# Substitutions in an antibody Fv against EYM_04550

The target was the UPF0235 protein EYM_04550 from Ignicoccus: MEELVKVCVKPNSAKSEVVGWEGDCLVVRVDAPPERGKANKELIKLLKKYFKAKDIEIVKGATSKVKLIRVVK

The starting Fv, numbered sequentially along each chain: VH: EVQLVESGGGLIQPGGSLRLSCAASGFTVSSYDMSWVRQAPGKGLEWVSVIYTGGSTKYADSVKGRFTISRDNSKNTLYLQMSSLRAEDTAVYYCARYGLRALAYWGQGTMVTVSS VL: DIQMTQSPFTLSASVGDRVTITCRASQSIEGFLNWYQQKPGKAPKLLIYAADYRQSGVPSRFSGSESGTDFTLTISSLQPEDFATYYCQQLFSTPYTFGQGTKVEIK

This is the structural model for those sequences.
């Protein structure tokens, strides 16, 4: 079971949390610098917990604050 | 299986009002983002509106202030309330459901003709 | 607003031809680009999502690609059932604009 989710990342936040939906974009704060590897790693960890997912993959936008995420449950 | 069936199209005079309905089966309308897309005779596709699962809505500038997208979960139905209709609103109106961040399911459309 | 400029407007081709349709976005859309096929009198049908992922049930002769703001739909060997109009659509930000369409006709 798989779905694609648009995620809008706010890096350099006080804590990592899923804020909620704004339109079709799931807004997520990450407690990590915007540098690619760090924010993406924290994001994957957070979303895996949030969706109770077996796997989380960044499909598009790895270097962007707007990402397309595959969620596999 | 997912089905979408539009209704409520017809002939209306300029300045008039009309409500389109889209009856859904095989899924719950409140669980998916949904859109109206229109196509004028012989022309291309034009996105009209979206309602997101959270209930917020967005519109094309050409219809903003005149059209309202809504849903009724008890009837599993999406609506498009149209008012202050103009000749350029003449089109086939499609109801569509999102999946995989694309309009994956479409109805067959209902024709709206605005003519003086 | 993000404009989607599709080319060519009309394309004449024979069965077996390789067909390429291009769509250009007026700004970056991060691969949030879909391709649809529409036959006369019918609703559009999704072919490609996220620029290069094929929808379930779509024949493998259909493929999508992207380079910057340029997006391409390719039909590797055109079949009789592929004569139709093709549209791109961006879903990066509202309004979720379509390209103007490419009609693929029998030569």
């Amino acid at each position: 079971m798989e779905e694609l989710v648009k995620v809008c990342v706010k890096p350099n936040s006080a804590k990592s949390e899923v804020v909620g939906w704004e339109g079709d974009c799931l807004v997520v704060r990450v407690d990590a610098p915007p540098e690619r590897g760090k924010a993406n790693k924290e994001l994957i960890k957070l979303l895996k917990k949030y969706f109770k997912a077996k796997d989380i993959e960044i499909v598009k936008g790895a270097t962007s604050k707007v990402k397309l995420i595959r969620v596999v449950k | 299986e997912v089905q979408l069936v539009e209704s409520g199209g017809g002939l209306i005079q300029p300045g008039g009002s009309l409500r389109l309905s889209c009856a859904a089966s095989g899924f719950t309308v409140s669980s998916y983002d949904m859109s109206w897309v229109r196509q004028a005779p012989g022309k291309g596709l034009e996105w009209v509106s979206v309602i997101y699962t959270g209930g917020s809505t967005k519109y094309a500038d050409s219809v903003k202030g005149r059209f309202t997208i809504s849903r009724d979960n008890s009837k599993n139905t999406l609506y498009l309330q149209m008012s202050s209709l103009r000749a350029e609103d003449t089109a086939v109106y499609y109801c569509a459901r999102y999946g995989l961040r694309a309009l994956a399911y479409w109805g067959q459309g209902t024709m709206v003709t605005v003519s003086s | 607003d993000i404009q989607m400029t599709q080319s060519p407007f009309t394309l004449s081709a024979s069965v077996g031809d390789r067909v390429t349709i291009t769509c250009r976005a007026s700004q970056s859309i991060e691969g949030f680009l879909n391709w649809y096929q529409q036959k006369p009198g019918k609703a559009p049908k999704l072919l490609i999502y996220a620029a290069d992922y094929r929808q379930s049930g779509v024949p493998s002769r259909f493929s999508g690609s992207e380079s910057g703001t340029d997006f391409t739909l390719t039909i590797s060997s055109l079949q009789p059932e592929d004569f139709a109009t093709y549209y791109c659509q961006q879903l990066f930000s509202t309004p979720y604009t379509f390209g103007q369409g490419t009609k693929v006709e029998i030569k």

All structures and binding effects described here were computed, and would need confirming by experiment.

## 1. VH unchanged, VL Glu30 and Tyr53

In VL, changing glutamate 30 to asparagine in CDR-L1 and tyrosine 53 to lysine in CDR-L2 was predicted to strengthen binding. Glu30 had only grazed the target, whereas Asn30 hydrogen-bonded to target Ser64 and the backbone of Val66. Lys53 largely gave up the tyrosine's packing against target Val59. The short, neutral amide seemed the likelier benefit, though neither substitution was tested alone. Both were carried forward.

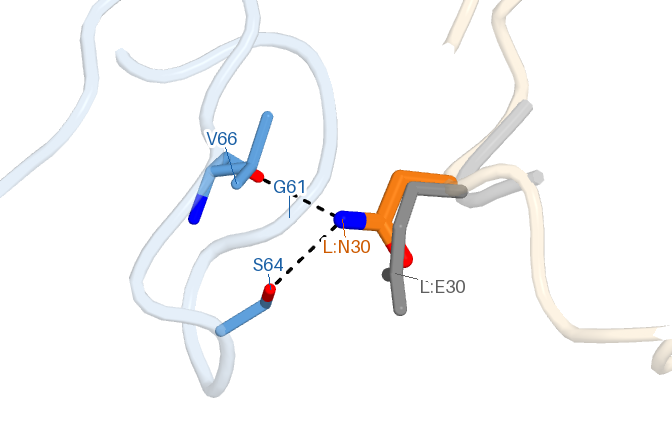
VL glutamate 30 (gray) to asparagine (orange), with target Gly61, Ser64 and Val66 in blue. Here and below, any dashes link polar atoms that lie close in one sampled model; the description keeps to bonds found in a majority of the models.

## 2. VH Asp33 and Leu100, VL Leu91

This variant combined VH aspartate 33 to tryptophan (CDR-H1), VH leucine 100 to phenylalanine (CDR-H3) and VL leucine 91 to methionine (CDR-L3), and predicted affinity rose. Trp33 rested against target Asp24, replacing an acid that may have repelled it. Phe100 covered target Glu2, Glu3 and Leu4, where leucine had reached only Leu4, while Met91 stayed marginal. Broader packing plausibly helped, and all three substitutions passed into the new parent.

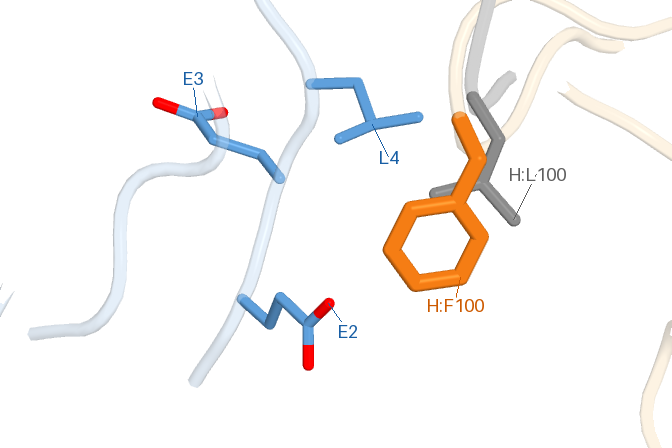
VH leucine 100 to phenylalanine, beside target Glu2, Glu3 and Leu4.

## 3. VH Arg101

Changing VH arginine 101 to glutamate in CDR-H3 was strongly disfavored by the calculation. The arginine had formed a salt bridge and a backbone hydrogen bond with target Asp24, while lying near the like-charged target Lys6. Glutamate lost both links and hydrogen-bonded to the Lys6 backbone instead. A negative charge near Asp24 may have been the problem, and the parent was kept.

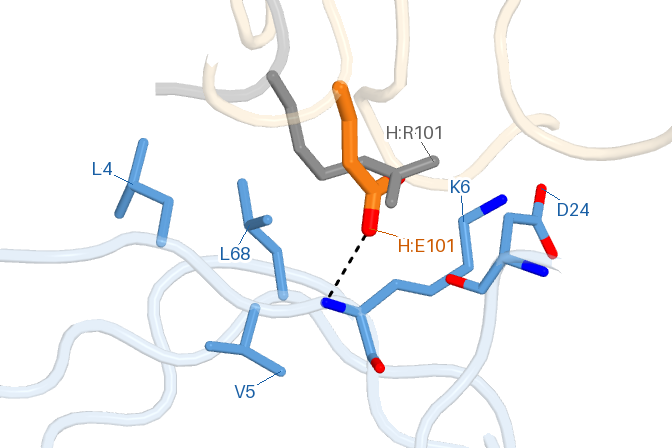
VH arginine 101 to glutamate, among target Leu4, Val5, Lys6, Asp24 and Leu68.

## 4. VH Tyr52, VL Tyr96

With VH tyrosine 52 to arginine (CDR-H2) and VL tyrosine 96 to threonine (CDR-L3), the variant badly underperformed in silico. In the parent, Tyr52 lay against target Gly23 and Asp24, and Tyr96 hydrogen-bonded to Asp24. The variant could not be placed reliably on the target, so a lost grip on that loop was only an inference.

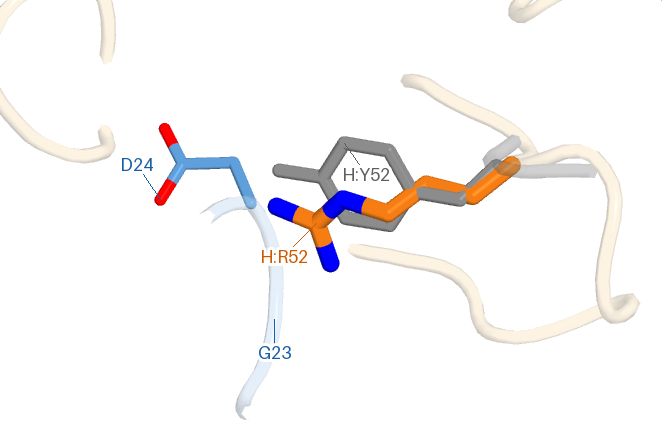
VH tyrosine 52 to arginine, superimposed on the parent's pose near target Gly23 and Asp24.

## 5. VL Asp52

Predicted affinity fell on changing VL aspartate 52 to asparagine in CDR-L2. The aspartate had made a salt bridge with target Lys60, which the asparagine scarcely reached. Because the two side chains are nearly the same size, the result pointed to the charge itself as useful. Asp52 stayed.

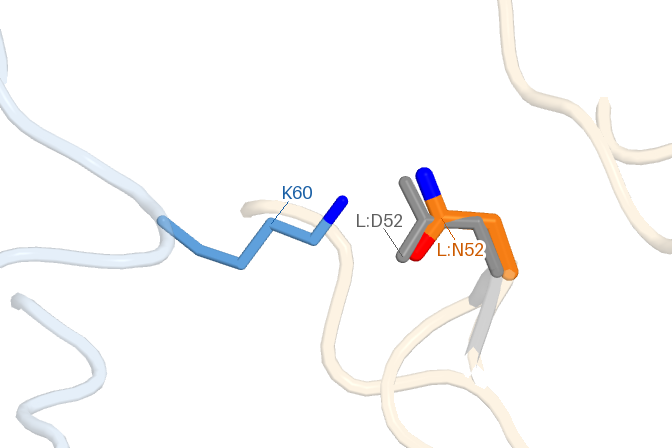
VL aspartate 52 to asparagine, next to target Lys60.

## 6. VH Arg101

Changing VH arginine 101 to methionine was favored by the calculation. Methionine gave up the salt bridge to target Asp24 but settled against target Leu4, Lys6 and Leu68, with no positive charge to oppose the lysine. Nearby, VH Trp33 gained contact with target Trp21, and VH Phe100 a backbone hydrogen bond to target Glu3.

Two leucines and a lysine's aliphatic stem make a largely nonpolar surface, which apparently suited a flexible hydrophobic residue better than either charge. Losing the salt bridge was therefore unlikely to be the whole explanation for the glutamate result. This variant became the parent.

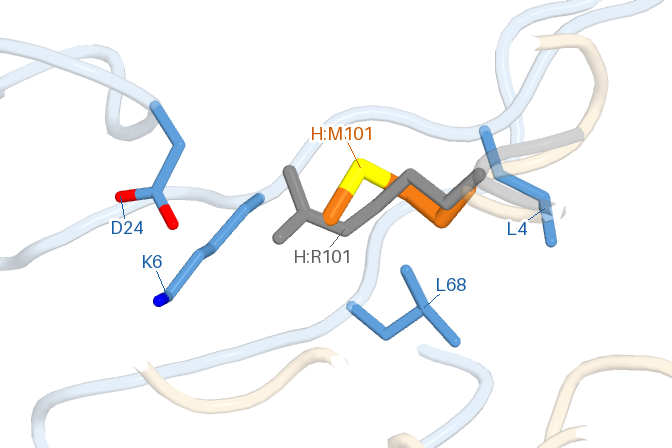
VH arginine 101 to methionine, with target Leu4, Lys6, Asp24 and Leu68.

## 7. VH Phe100

The substitution of VH phenylalanine 100 to methionine left predicted affinity essentially unchanged. Methionine still lay along target Glu2, Glu3 and Leu4, although the backbone hydrogen bond to Glu3 disappeared. Covering this strand seemed to matter more than having a ring. The parent kept Phe100.

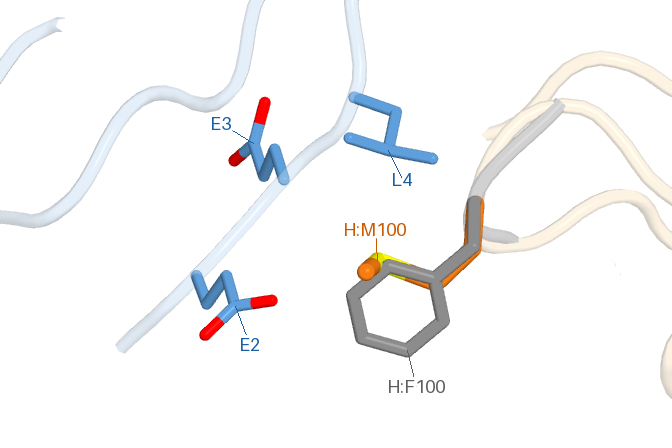
VH phenylalanine 100 to methionine, alongside target Glu2, Glu3 and Leu4.

## 8. VL Tyr49 and Phe92

Two VL substitutions, tyrosine 49 to glutamate in the framework and phenylalanine 92 to tyrosine in CDR-L3, were predicted to weaken binding greatly. Both positions kept their contacts, 49 with target Leu4 and 92 with target Lys6 and Val66. The losses appeared in VH, where Phe100 gave up target Glu2 and its hydrogen bond to Glu3, and Met101 left target Leu4. An acid beside that leucine may have unsettled the neighboring packing, but its effect was not isolated.

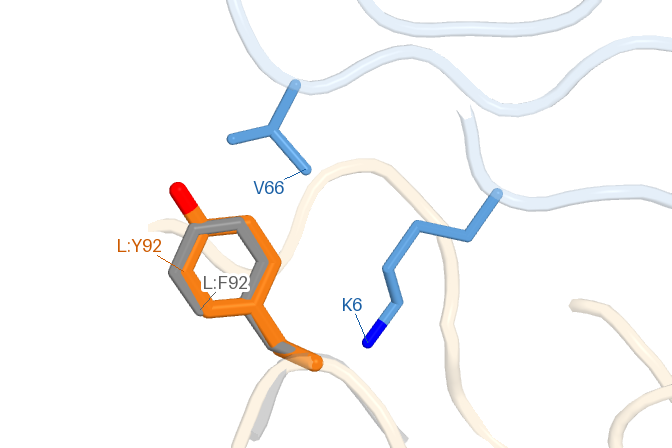
VL phenylalanine 92 to tyrosine, with target Lys6 and Val66.

## 9. VH Gly99

A variant with VH glycine 99 to glutamine in CDR-H3 performed about as well as the parent in silico. Glycine had only brushed target Glu3, and the longer side chain found no lasting partner on the target. The substitution was not retained.

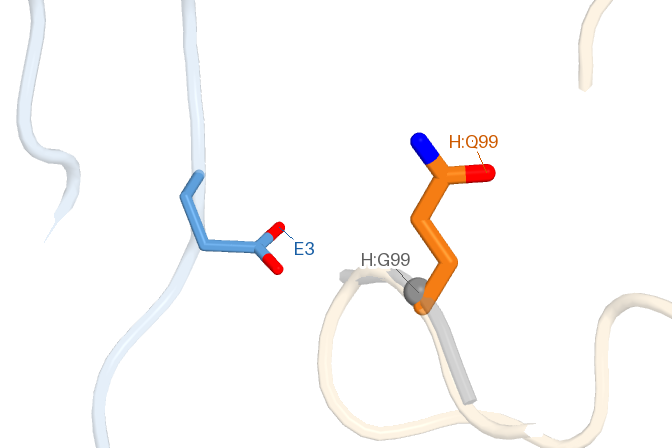
VH glycine 99 to glutamine, shown with target Glu3.

## 10. VL Ala50, Ala51 and Tyr96

The calculation strongly disfavored a VL variant carrying alanine 50 to glutamine and alanine 51 to threonine in CDR-L2, plus tyrosine 96 to tryptophan. Both alanines had sat at the edge of contact with target Lys60, and Tyr96 had packed against and hydrogen-bonded to target Asp24. Crowding or loss of the tyrosine hydroxyl could have been responsible, but no dependable model of the complex emerged to tell them apart.

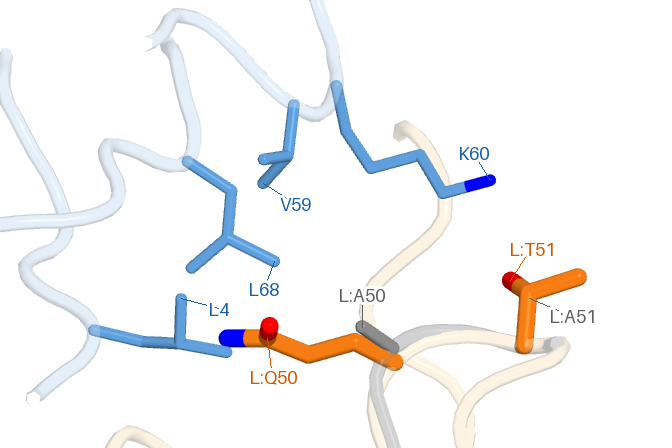
VL alanine 50 to glutamine and alanine 51 to threonine, overlaid on the parent's pose with target Leu4, Val59, Lys60 and Leu68.

## 11. VH Tyr52, VL Tyr96

When VH tyrosine 52 to isoleucine was paired with VL tyrosine 96 to arginine, predicted affinity fell sharply. Arginine might in principle have paired with target Asp24, yet no convincing binding mode was found. As in variant 4, both rings at the target's Gly23–Asp24 loop had gone, suggesting that at least one was important.

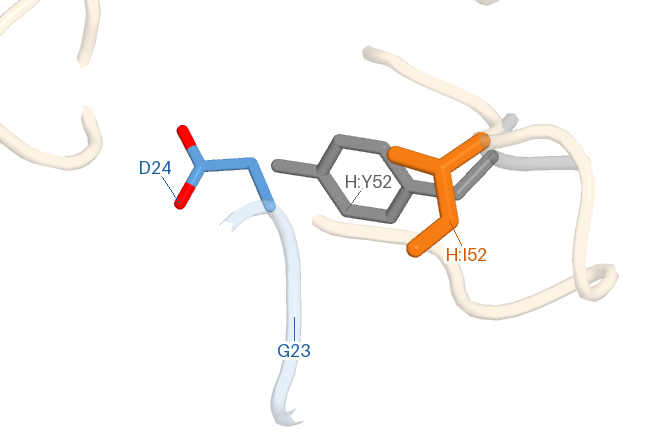
VH tyrosine 52 to isoleucine, with target Gly23 and Asp24.

## 12. VH Phe100

Changing VH phenylalanine 100 to tyrosine made no appreciable difference to predicted binding. Tyrosine reproduced the packing along target Glu2, Glu3 and Leu4 and the backbone hydrogen bond to Glu3. Its hydroxyl seemed to be tolerated without adding anything, and Phe100 remained.

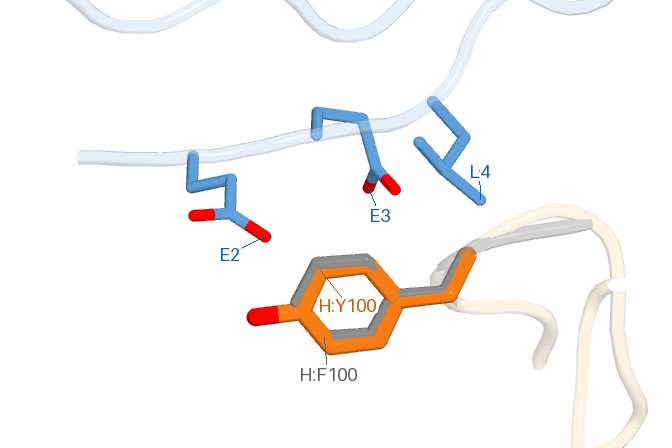
VH phenylalanine 100 to tyrosine, beside target Glu2, Glu3 and Leu4.

## 13. VL Phe32 and Ala50

In VL, phenylalanine 32 to glycine (CDR-L1) together with alanine 50 to leucine underperformed in silico by a wide margin. Phe32 had spanned target Lys6, Val66, Lys67 and Leu68, a surface that glycine has no side chain to cover. Leucine may also have been too bulky near target Leu4 and Leu68. The modelled complex was too uncertain to confirm either idea.

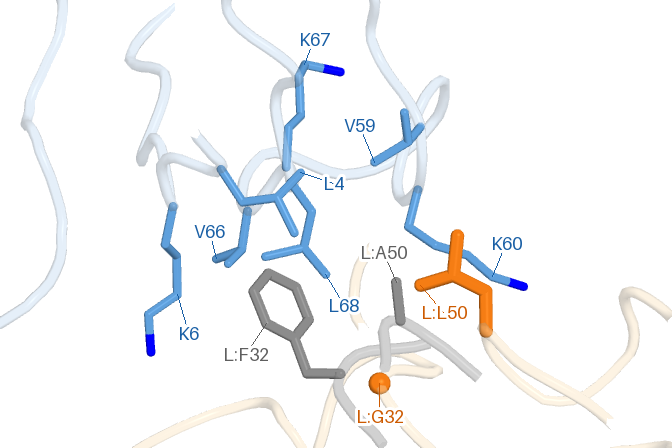
VL phenylalanine 32 to glycine and alanine 50 to leucine, with target residues including Leu4, Lys6, Val66 and Leu68.

## 14. VL Tyr49 and Phe92

Combining VL tyrosine 49 to glutamate with VL phenylalanine 92 to tryptophan was predicted to weaken binding severely. The parent's rings had rested on target Leu4 and Val66 respectively, but their replacements could not be positioned with confidence. Glu49, shared with variant 8, was the common suspect, although the larger indole could also have interfered.

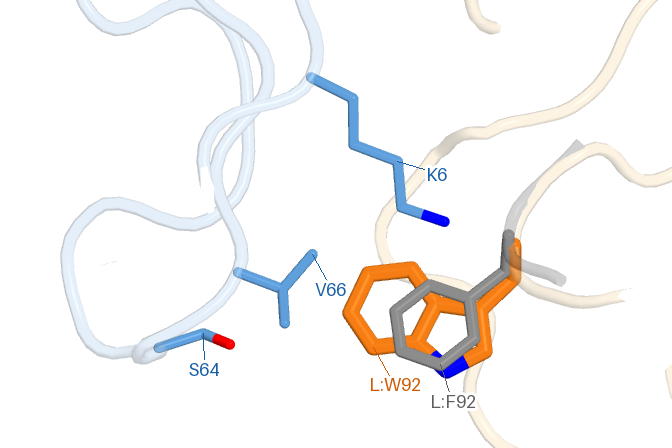
VL phenylalanine 92 to tryptophan, with target Lys6, Ser64 and Val66.

## 15. VL Tyr49, Ala50 and Phe92

Three VL substitutions, tyrosine 49 to lysine, alanine 50 to threonine and phenylalanine 92 to leucine, were heavily disfavored by the calculation. Lys49 lost touch with target Leu4, whereas Thr50 gained contact with target Leu68 and Leu92 preserved the phenylalanine's interactions. VH Phe100 and Met101 lost the same contacts as in variant 8. That recurrence suggested Tyr49 helped seat CDR-H3, with the caveat that VL position 92 had changed each time too.

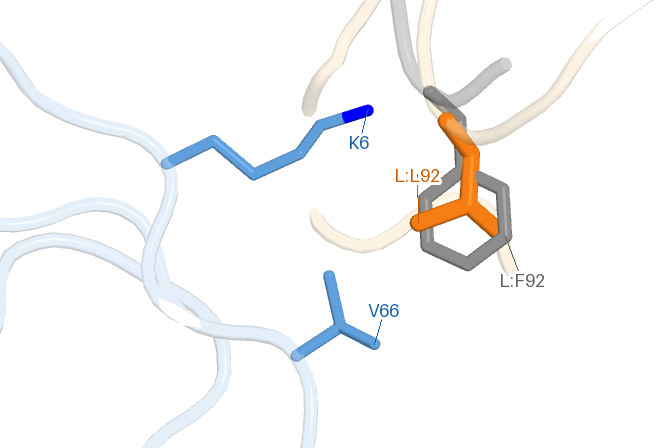
VL phenylalanine 92 to leucine, next to target Lys6 and Val66.

## 16. VH Tyr52, VL Phe32 and Phe92

With VH tyrosine 52 to phenylalanine, VL phenylalanine 32 to aspartate and VL phenylalanine 92 to asparagine, predicted affinity fell steeply. The VH substitution removed only a hydroxyl, but those in VL put small polar groups where two rings had covered target Val66 and its neighbors. Loss of that nonpolar cover was the likelier cause, though there was no trustworthy pose to check.

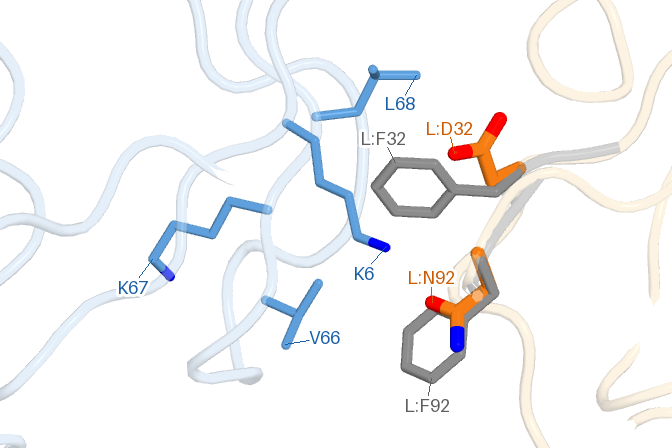
VL phenylalanine 32 to aspartate and phenylalanine 92 to asparagine, placed on the parent's pose by target Lys6, Val66, Lys67 and Leu68.

## The resulting design

Variant 6 was the best overall and far outperformed the starting Fv in silico. It carried VH Trp33, Phe100 and Met101, with VL Asn30, Lys53 and Met91.

Its sequence: VH: EVQLVESGGGLIQPGGSLRLSCAASGFTVSSYWMSWVRQAPGKGLEWVSVIYTGGSTKYADSVKGRFTISRDNSKNTLYLQMSSLRAEDTAVYYCARYGFMALAYWGQGTMVTVSS VL: DIQMTQSPFTLSASVGDRVTITCRASQSINGFLNWYQQKPGKAPKLLIYAADKRQSGVPSRFSGSESGTDFTLTISSLQPEDFATYYCQQMFSTPYTFGQGTKVEIK

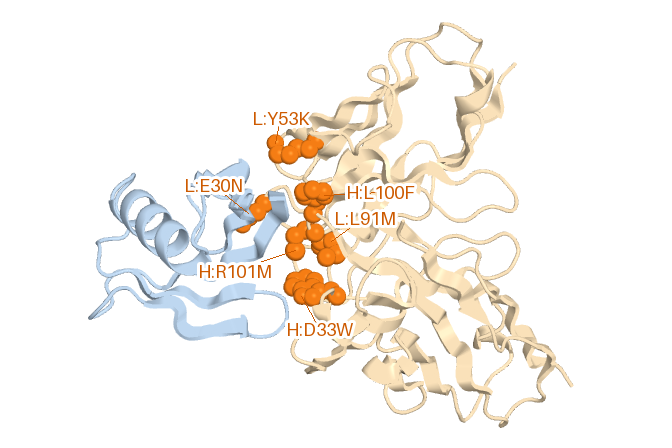
The final complex, with the target in pale blue, the Fv in pale orange and the substituted side chains as orange spheres.

## What this target wants from a binder

The predictions favored nonpolar cover over the target strands bearing Leu4, Lys6, Val66 and Leu68. Methionine was preferred to arginine or glutamate at VH 101, while phenylalanine, tyrosine and methionine served about equally at VH 100. The rings of VL Phe32, Tyr49 and Phe92 completed that cover, and VH Trp33, VH Tyr52 and VL Tyr96 held the target's Asp24 loop, although these six positions were only ever varied in combinations.

Among polar contacts, the calculation favored an acid at VL 52 facing target Lys60, which also paired with VL Glu66. The best design also placed a neutral hydrogen-bonding residue at VL 30, beside target Ser64. The predictions argued against charge at VH 101, against neutralizing VL Asp52, and against combinations that put a charge at VL 49 or replaced VL Phe32 or Tyr96.